Reshaping a minibinder against a Leptospira anti-sigma factor antagonist

The target is an anti-sigma factor antagonist from Leptospira, or possibly one domain of it: MIENWDDYTVESGDFKMEVLQQRFVPLPESAVYFELSGEINLYNSQVMKENLEILISKGIHHLFLNFEQVSYIDSSGLGVCLGIHSRLVKQQGYIRIVSPSEKVRYVLELTKLKSLLQIFPTLEQAIAHT

The starting design is a 91-residue minibinder: NNVDDYSQKELHGPAGIPILPLYVEIYEVFQDHPGLTSDDLMDIFKKQLDEDLKKLADKLGVDVDQLKDRLKDFIEFHERMMQEFIDNIVN

Structure prediction before any mutation:
């Protein structure tokens, strides 16, 4: 089984999802921290979903997704986050969205998605959440 | 035609068709009525989506079937995602 995710990368058009290394805040067990970048649309949302499902099938339960470099995300991308999160909750896991832009935060507030998704300004806060 | 004048970002964006609030609504309906089945919740979703599509079609001045054809991939994607979401919250 693969136990090292240091160089796992997904690319589709302008969208990129890659493991983001950090040295000062240890991740939980069975966790991966990704940086997402670019625009997330209907097509690459499916690619994102399929690759996240592969990680889950290999035992990842805790996904931290850094949104700082996400320039645009539509309902398809957020829908994938909801779907994957709901699946992980059954396994006592989660998706945690880290550092979303002001625009994305505003949409999450307007749509009340904060009640279903876990959003944090920093990785440290996302890890510290119980 | 009017549908062709709109970008995908305007139609599919977080503020476009209000699909994302439907996930919250379905979750809340189940929490308030935990006896509902997955099929019941999916029927509620499809009814509300159809109403939202009719509202958008009226706003754009187009036939709703034309709008649904333009948004076929979007609708199919969210029907699949909503089904998965519902199955996860019910089971």
């Amino acid at each position: 089984m693969i136990e090292n995710w240091d160089d796992y990368t997904v690319e589709s058009g302008d969208f990129k999802m890659e493991v983001l290394q950090q040295r000062f805040v240890p991740l939980p067990e069975s966790a991966v921290y990704f940086e997402l970048s670019g625009e997330i649309n209907l097509y690459n949302s499916q690619v994102m979903k399929e690759n996240l499902e592969i990680l889950i099938s290999k035992g990842i339960h805790h996904l931290f997704l850094n949104f700082e470099q996400v320039s645009y995300i539509d309902s398809s991308g957020l829908g994938v986050c909801l779907g994957i999160h709901s699946r992980l909750v059954k396994q006592q896991g989660y998706i945690r969205i880290v550092s979303p832009s002001e625009k994305v935060r505003y949409v999450l507030e307007l749509t009340k998605l904060k009640s279903l998704l876990q959003i944090f300004p920093t990785l440290e806060q996302a890890i510290a959440h119980t | 035609n009017n549908v062709d004048d709109y970008s995908q970002k305007e139609l599919h964006g977080p503020a476009g068709i209000p699909i994302l609030p439907l996930y919250v609504e379905i979750y809340e309906v189940f929490q308030d009525h935990p006896g509902l089945t997955s099929d019941d919740l999916m029927d509620i979703f499809k009814k509300q989506l159809d109403e939202d599509l009719k509202k958008l079609a009226d706003k754009l001045g187009v036939d709703v079937d034309q709008l649904k054809d333009r948004l076929k991939d979007f609708i199919e994607f969210h029907e699949r995602m909503m089904q998965e979401f519902i199955d996860n919250i019910v089971n």

The binder meets the target with its first and third helices. Helix 1 covers a largely hydrophobic patch of target residues L78, L82, T111, L113 and L116, while helix 3 reaches from the target's L42 and K49 to its S86, R87 and K90. Both helices touch target S75.

The structures and binding outcomes described here are model predictions, and experiments could show something different. Each step makes one replacement in the working design, the best binder so far, and is ranked against it.

The first step is K9G in helix 1, where the lysine forms a salt bridge with target E39 and rests against target Y72. The variant ranks lower. Glycine only grazes Y72, and binder P14 loses contact with target V107. Removing the charge pair and the side chain's packing probably explains the drop.

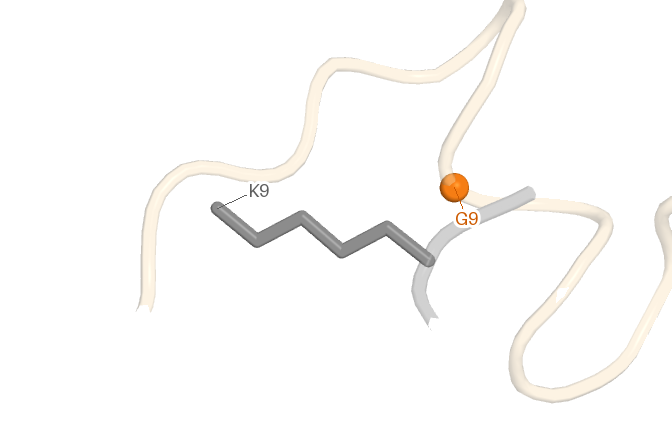
K9G, with the old binder overlaid on the new pose, in the close-up colours of gray for old, orange for new and blue for target residues, though none is near enough to draw here. These views use one predicted model apiece and draw its polar contacts as dashes; the text follows the consensus of the predictions, so the two can differ.

F74W enlarges a helix 3 phenylalanine that lightly brushes target L42 and S75. This ranks lower. Tryptophan donates a hydrogen bond to S75, but binder P14 parts from target V107. The larger ring may nudge the binder out of position.

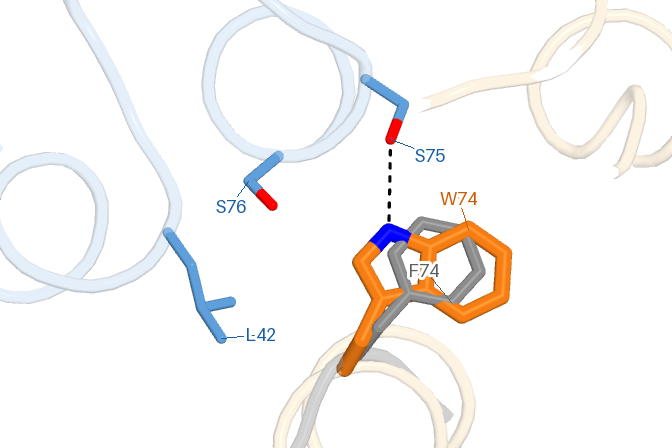
F74W beside target L42, S75 and S76.

In helix 1, V24W replaces a valine nestled against target K112, L113 and L116. The design ranks lower with it. Tryptophan still reaches K112 and L116 but misses L113, which suggests that a compact side chain fits this spot better.

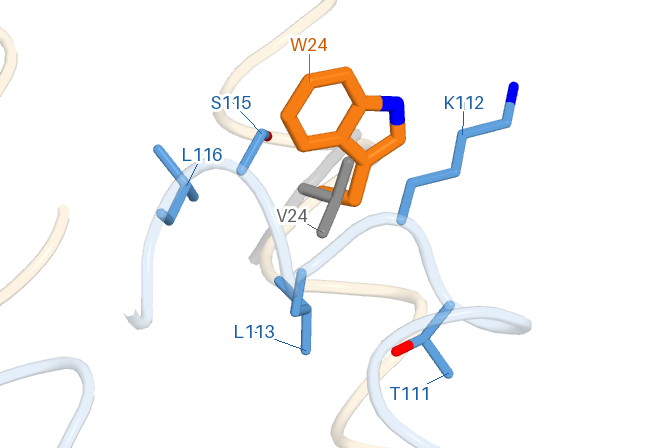
V24W with target T111, K112, L113, S115 and L116.

G13V adds a side chain where helix 1 just skims target Y72, D74 and S75. The result is a lower rank. Valine finds no consistent partner, and the salt bridge from binder K9 to target E39 disappears. A branched residue may hinder the close approach that glycine allows.

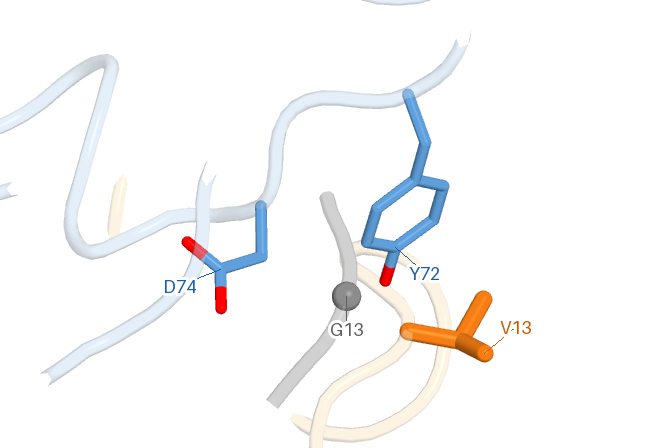
G13V near target Y72 and D74.

K9R puts another positive residue in place of the lysine that contacts target E39 and Y72. It ranks lower. Arginine keeps Y72 but lacks the salt bridge. Binder V3, Y6 and E10 pick up target Y106, K103 and V107, respectively, while binder P14 and V24 lose target V107 and L116. Both replacements of K9 give up the pairing with E39, so lysine's geometry seems to matter along with its charge.

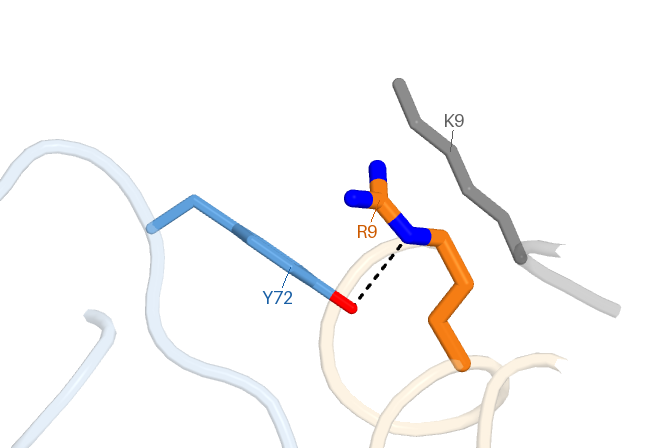
K9R and target Y72, with the old binder overlaid on the new pose.

H78R changes a helix 3 histidine that leans on target S75 and hydrogen bonds to it. This variant ranks far lower. The binder can no longer be placed reliably on the target, so there are no new contacts to read. A long, charged side chain may be hard to accommodate so near the target's small serines.

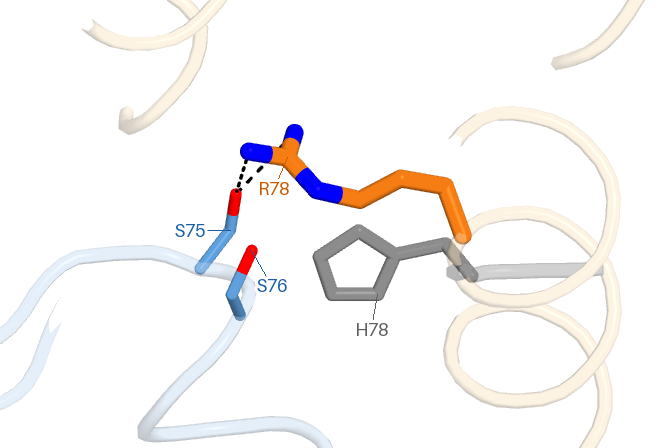
H78R next to target S75 and S76.

F74S swaps the phenylalanine at the edge of target L42 and S75 for a small polar residue. It ranks far lower, and the predicted complex is again uncertain. Since the ring makes so little contact with the target, its role may be to support the binder's own packing, with serine too small and tryptophan too large.

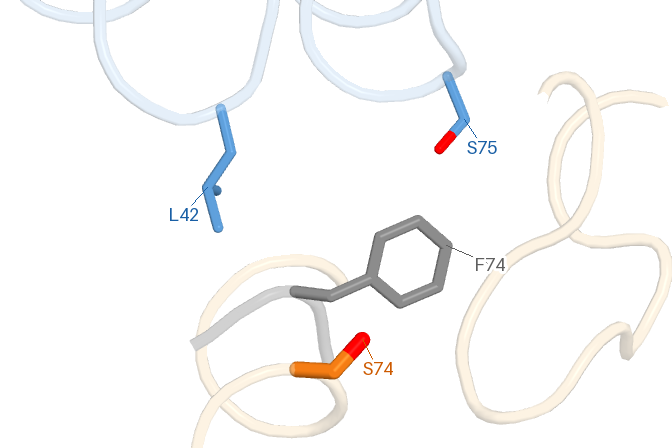
F74S with target L42 and S75.

The next step is L20T, at a helix 1 leucine seated among target S75, L78, T111 and L113. The rank is far lower. Threonine keeps all but S75. Binder Y6 and F85 gain target K103 and L82, but binder K9, P14 and V24 lose target E39, V107 and L116, respectively. In this design, the replacement appears to disturb how helix 1 sits well beyond position 20.

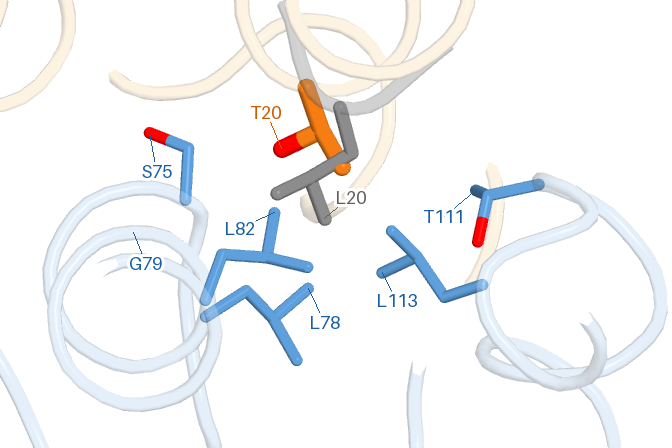
L20T among target S75, L78, G79, L82, T111 and L113.

Near the end of helix 3, N88Y replaces an asparagine that hydrogen bonds to target S86 and lies against S86, R87 and K90. It ranks far lower than the working design. Tyrosine keeps R87, and both it and binder N91 make backbone hydrogen bonds to K90, but contact with S86 is gone. The ring is probably too bulky for the asparagine's niche.

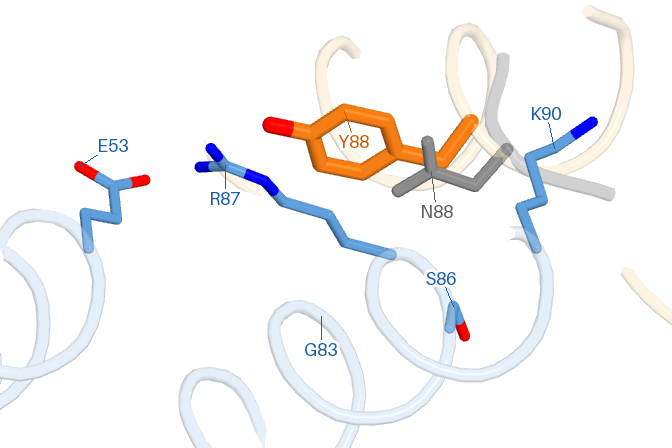
N88Y with target E53, G83, S86, R87 and K90.

F85M trades a helix 3 ring resting on target S86 for a flexible chain. The methionine version ranks lower. It still touches S86, yet binder K9 loses target E39 and Y72, and binder P14 loses target V107. These distant changes suggest that the rigid ring helps set the angle of the whole binder.

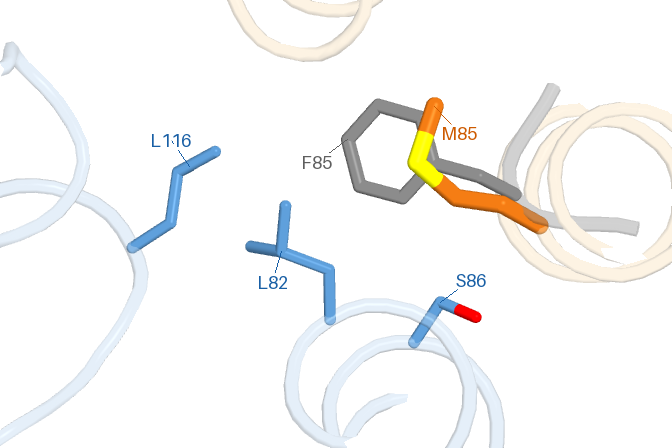
F85M beside target L82, S86 and L116.

Y23F removes only the hydroxyl from a helix 1 tyrosine that lies on target L82. The design ranks far lower. The ring stays on L82, binder H78 gains contact with target S76, and binder R80 hydrogen bonds to target Q46. Meanwhile, binder K9 and P14 lose target E39 and V107. The pose seems to shift, but the contacts do not reveal why the hydroxyl matters.

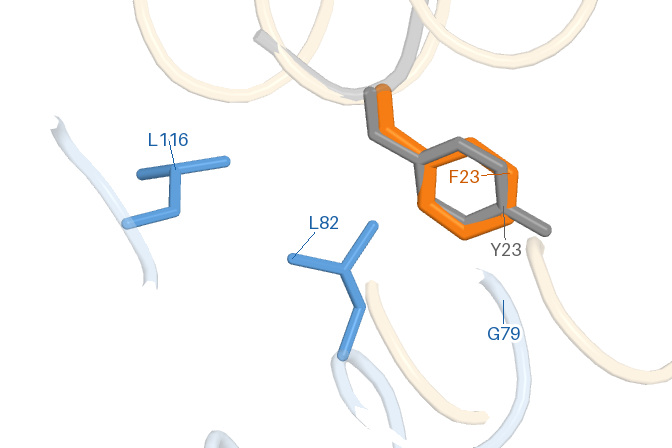
Y23F with target G79, L82 and L116.

N88D places a negative charge where the asparagine meets target S86, R87 and K90. This ranks far lower. Aspartate retains the hydrogen bond to S86 and forms salt bridges with R87 and K90, so the contacts do not account for the result. Taken with N88Y, it hints that the site prefers a small neutral amide, perhaps because partly burying a charge is costly.

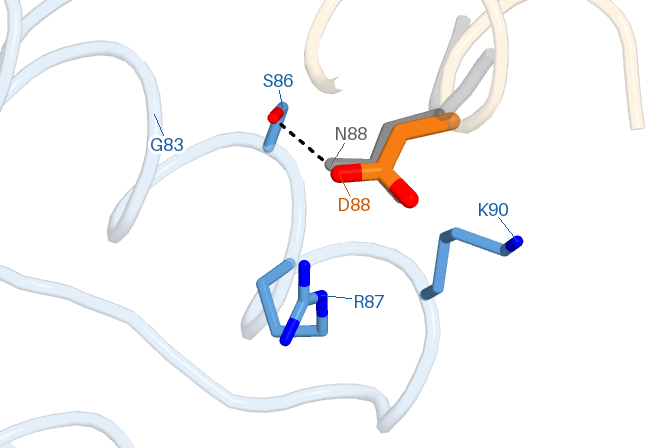
N88D facing target G83, S86, R87 and K90.

The working design is still the starting sequence when P14L replaces a helix 1 proline that touches target D74 and V107. The variant ranks far higher and becomes the working design. Leucine itself has no lasting contact with the target, but binder H12, M81 and F85 gain target L42, G79 and L116, respectively. Proline restricts the backbone and cannot donate a helical hydrogen bond, so replacing it may let both helices settle better on the site.

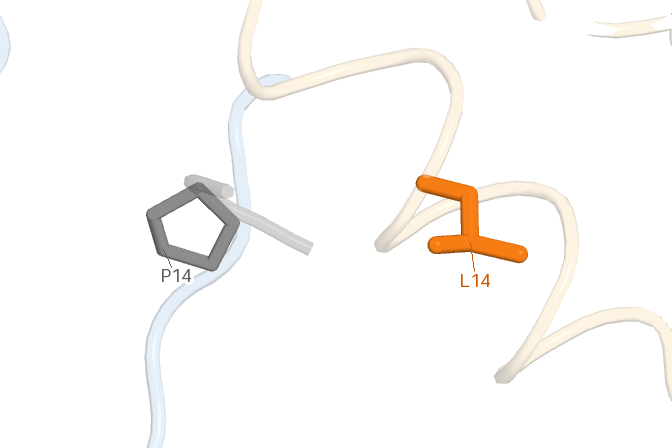
P14L, with the old binder overlaid on the new pose and no target residue near enough to draw.

With L14 in place, H78N replaces the histidine that touches and hydrogen bonds to target S75. It ranks higher and is carried forward. Asparagine stays against S75 and hydrogen bonds to both it and target S76, while binder I19, F74 and F77 gain target S75, L42 and S45, respectively. A short neutral amide probably suits these serines and lets its neighbours draw closer, which arginine's length would not.

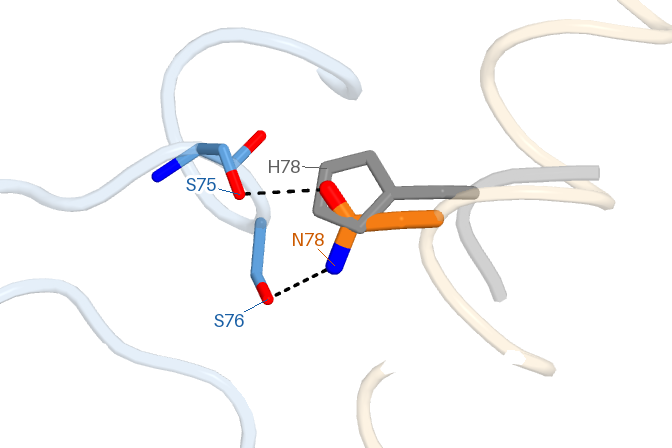
H78N next to target S75 and S76.

On the design carrying L14 and N78, L20S shortens the leucine that contacts target S75, L78, T111 and L113. The rank is about the same, so leucine stays. Serine keeps only T111, and binder Y23 gains target G79. Given the result for L20T, a simple need for hydrophobic bulk cannot explain this position. Threonine's branched shape may be the trouble, or the updated design may be more tolerant, and these steps cannot separate the two.

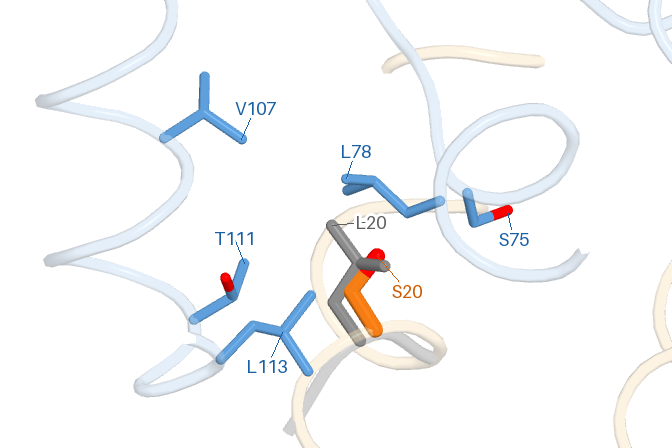
L20S among target S75, L78, V107, T111 and L113.

G16S adds a small polar side chain to a helix 1 glycine in faint contact with target S75. The ranking hardly moves, and glycine is retained. Serine sits against S75 and hydrogen bonds to its backbone and side chain, while binder F74 reaches target D74. The new bonds may only repay the cost of displacing water.

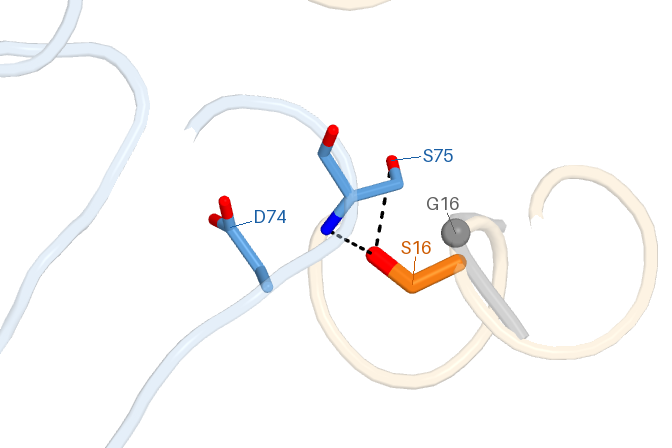
G16S beside target D74 and S75.

I17V trims a helix 1 isoleucine that has no regular partner on the target. The two designs rank about level, leaving the working design unchanged. Valine has no such partner either, so the missing carbon probably matters little to the interface.

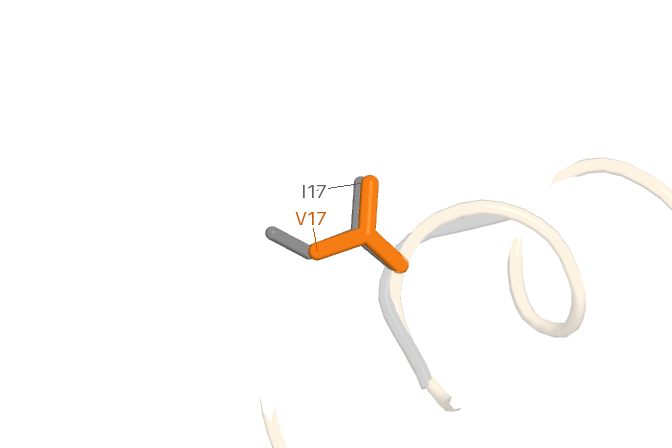
I17V, with no target residue near enough to draw.

P21Q replaces a helix 1 proline resting on target T111. It makes little difference to the rank and is not kept. Glutamine holds on to T111, binder I17 gains target L110 and T111, and binder Y23 gains target G79, but binder V24 loses target K112. The gains and the loss may roughly cancel.

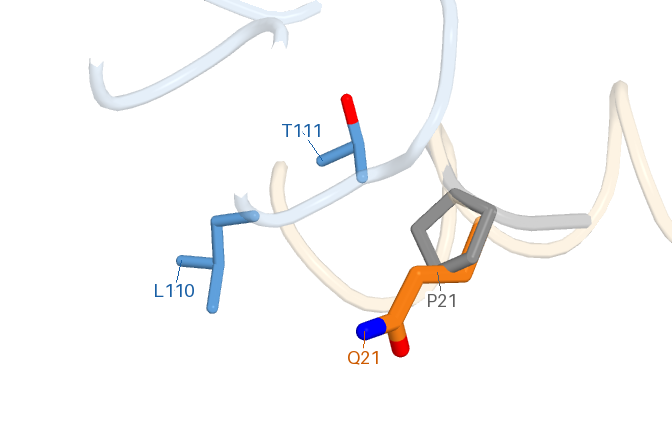
P21Q with target L110 and T111.

In helix 3, R80K changes an arginine that only just reaches target Q46. The rank is essentially unchanged, and arginine remains. Lysine lies near the like charge of target K49, but a flexible side chain at the rim of the interface may feel little of that repulsion.

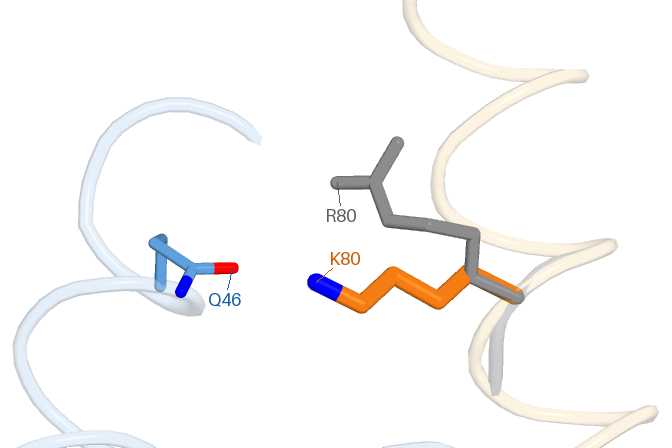
R80K near target Q46.

The best design overall carries P14L and H78N, ranks far higher than the start and has a confidently predicted interface: NNVDDYSQKELHGLAGIPILPLYVEIYEVFQDHPGLTSDDLMDIFKKQLDEDLKKLADKLGVDVDQLKDRLKDFIEFNERMMQEFIDNIVN

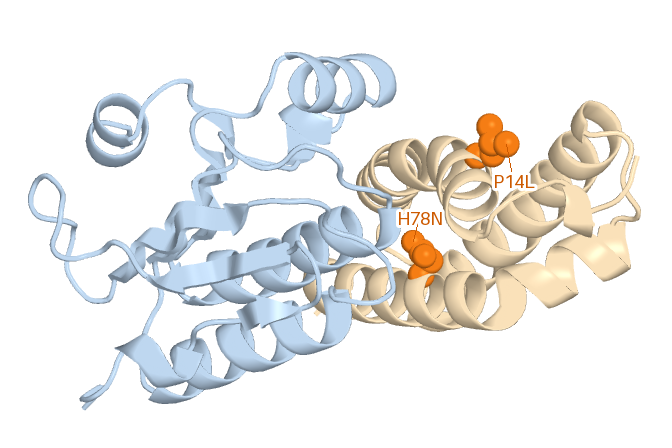
The final complex, with the target pale blue, the binder pale orange and the side chains changed by P14L and H78N as orange spheres.

For this target, the predictions favor a binder that lays hydrophobic side chains around a small polar centre. On helix 1, L20, Y23, V24 and Y27 cover the patch around target L78, L82, L113 and L116. On helix 3, F74, F77, M81 and F85 span target L42, G79, V80 and L82. Between them, a short neutral amide at binder position 78 pairs with target S75 and S76. Toward the edges, the preferred residues are lysine at binder position 9, facing target E39, and asparagine at 88, facing target S86. Leucine is strongly favored over proline at binder position 14, apparently for its effect on the fit elsewhere.

The predictions also favor keeping the binder's tyrosine at 23 and phenylalanines at 74 and 85. They argue against extra bulk at 13, 24, 74 and 88, arginine at 9 or 78, aspartate at 88 and, at least in the starting design, threonine at 20. In the improved design, positions 16, 17, 20, 21 and 80 tolerate the replacements tried. Extra hydrogen bonds or salt bridges do not by themselves improve predicted binding here, so each is best judged by how the rest of the interface settles around it.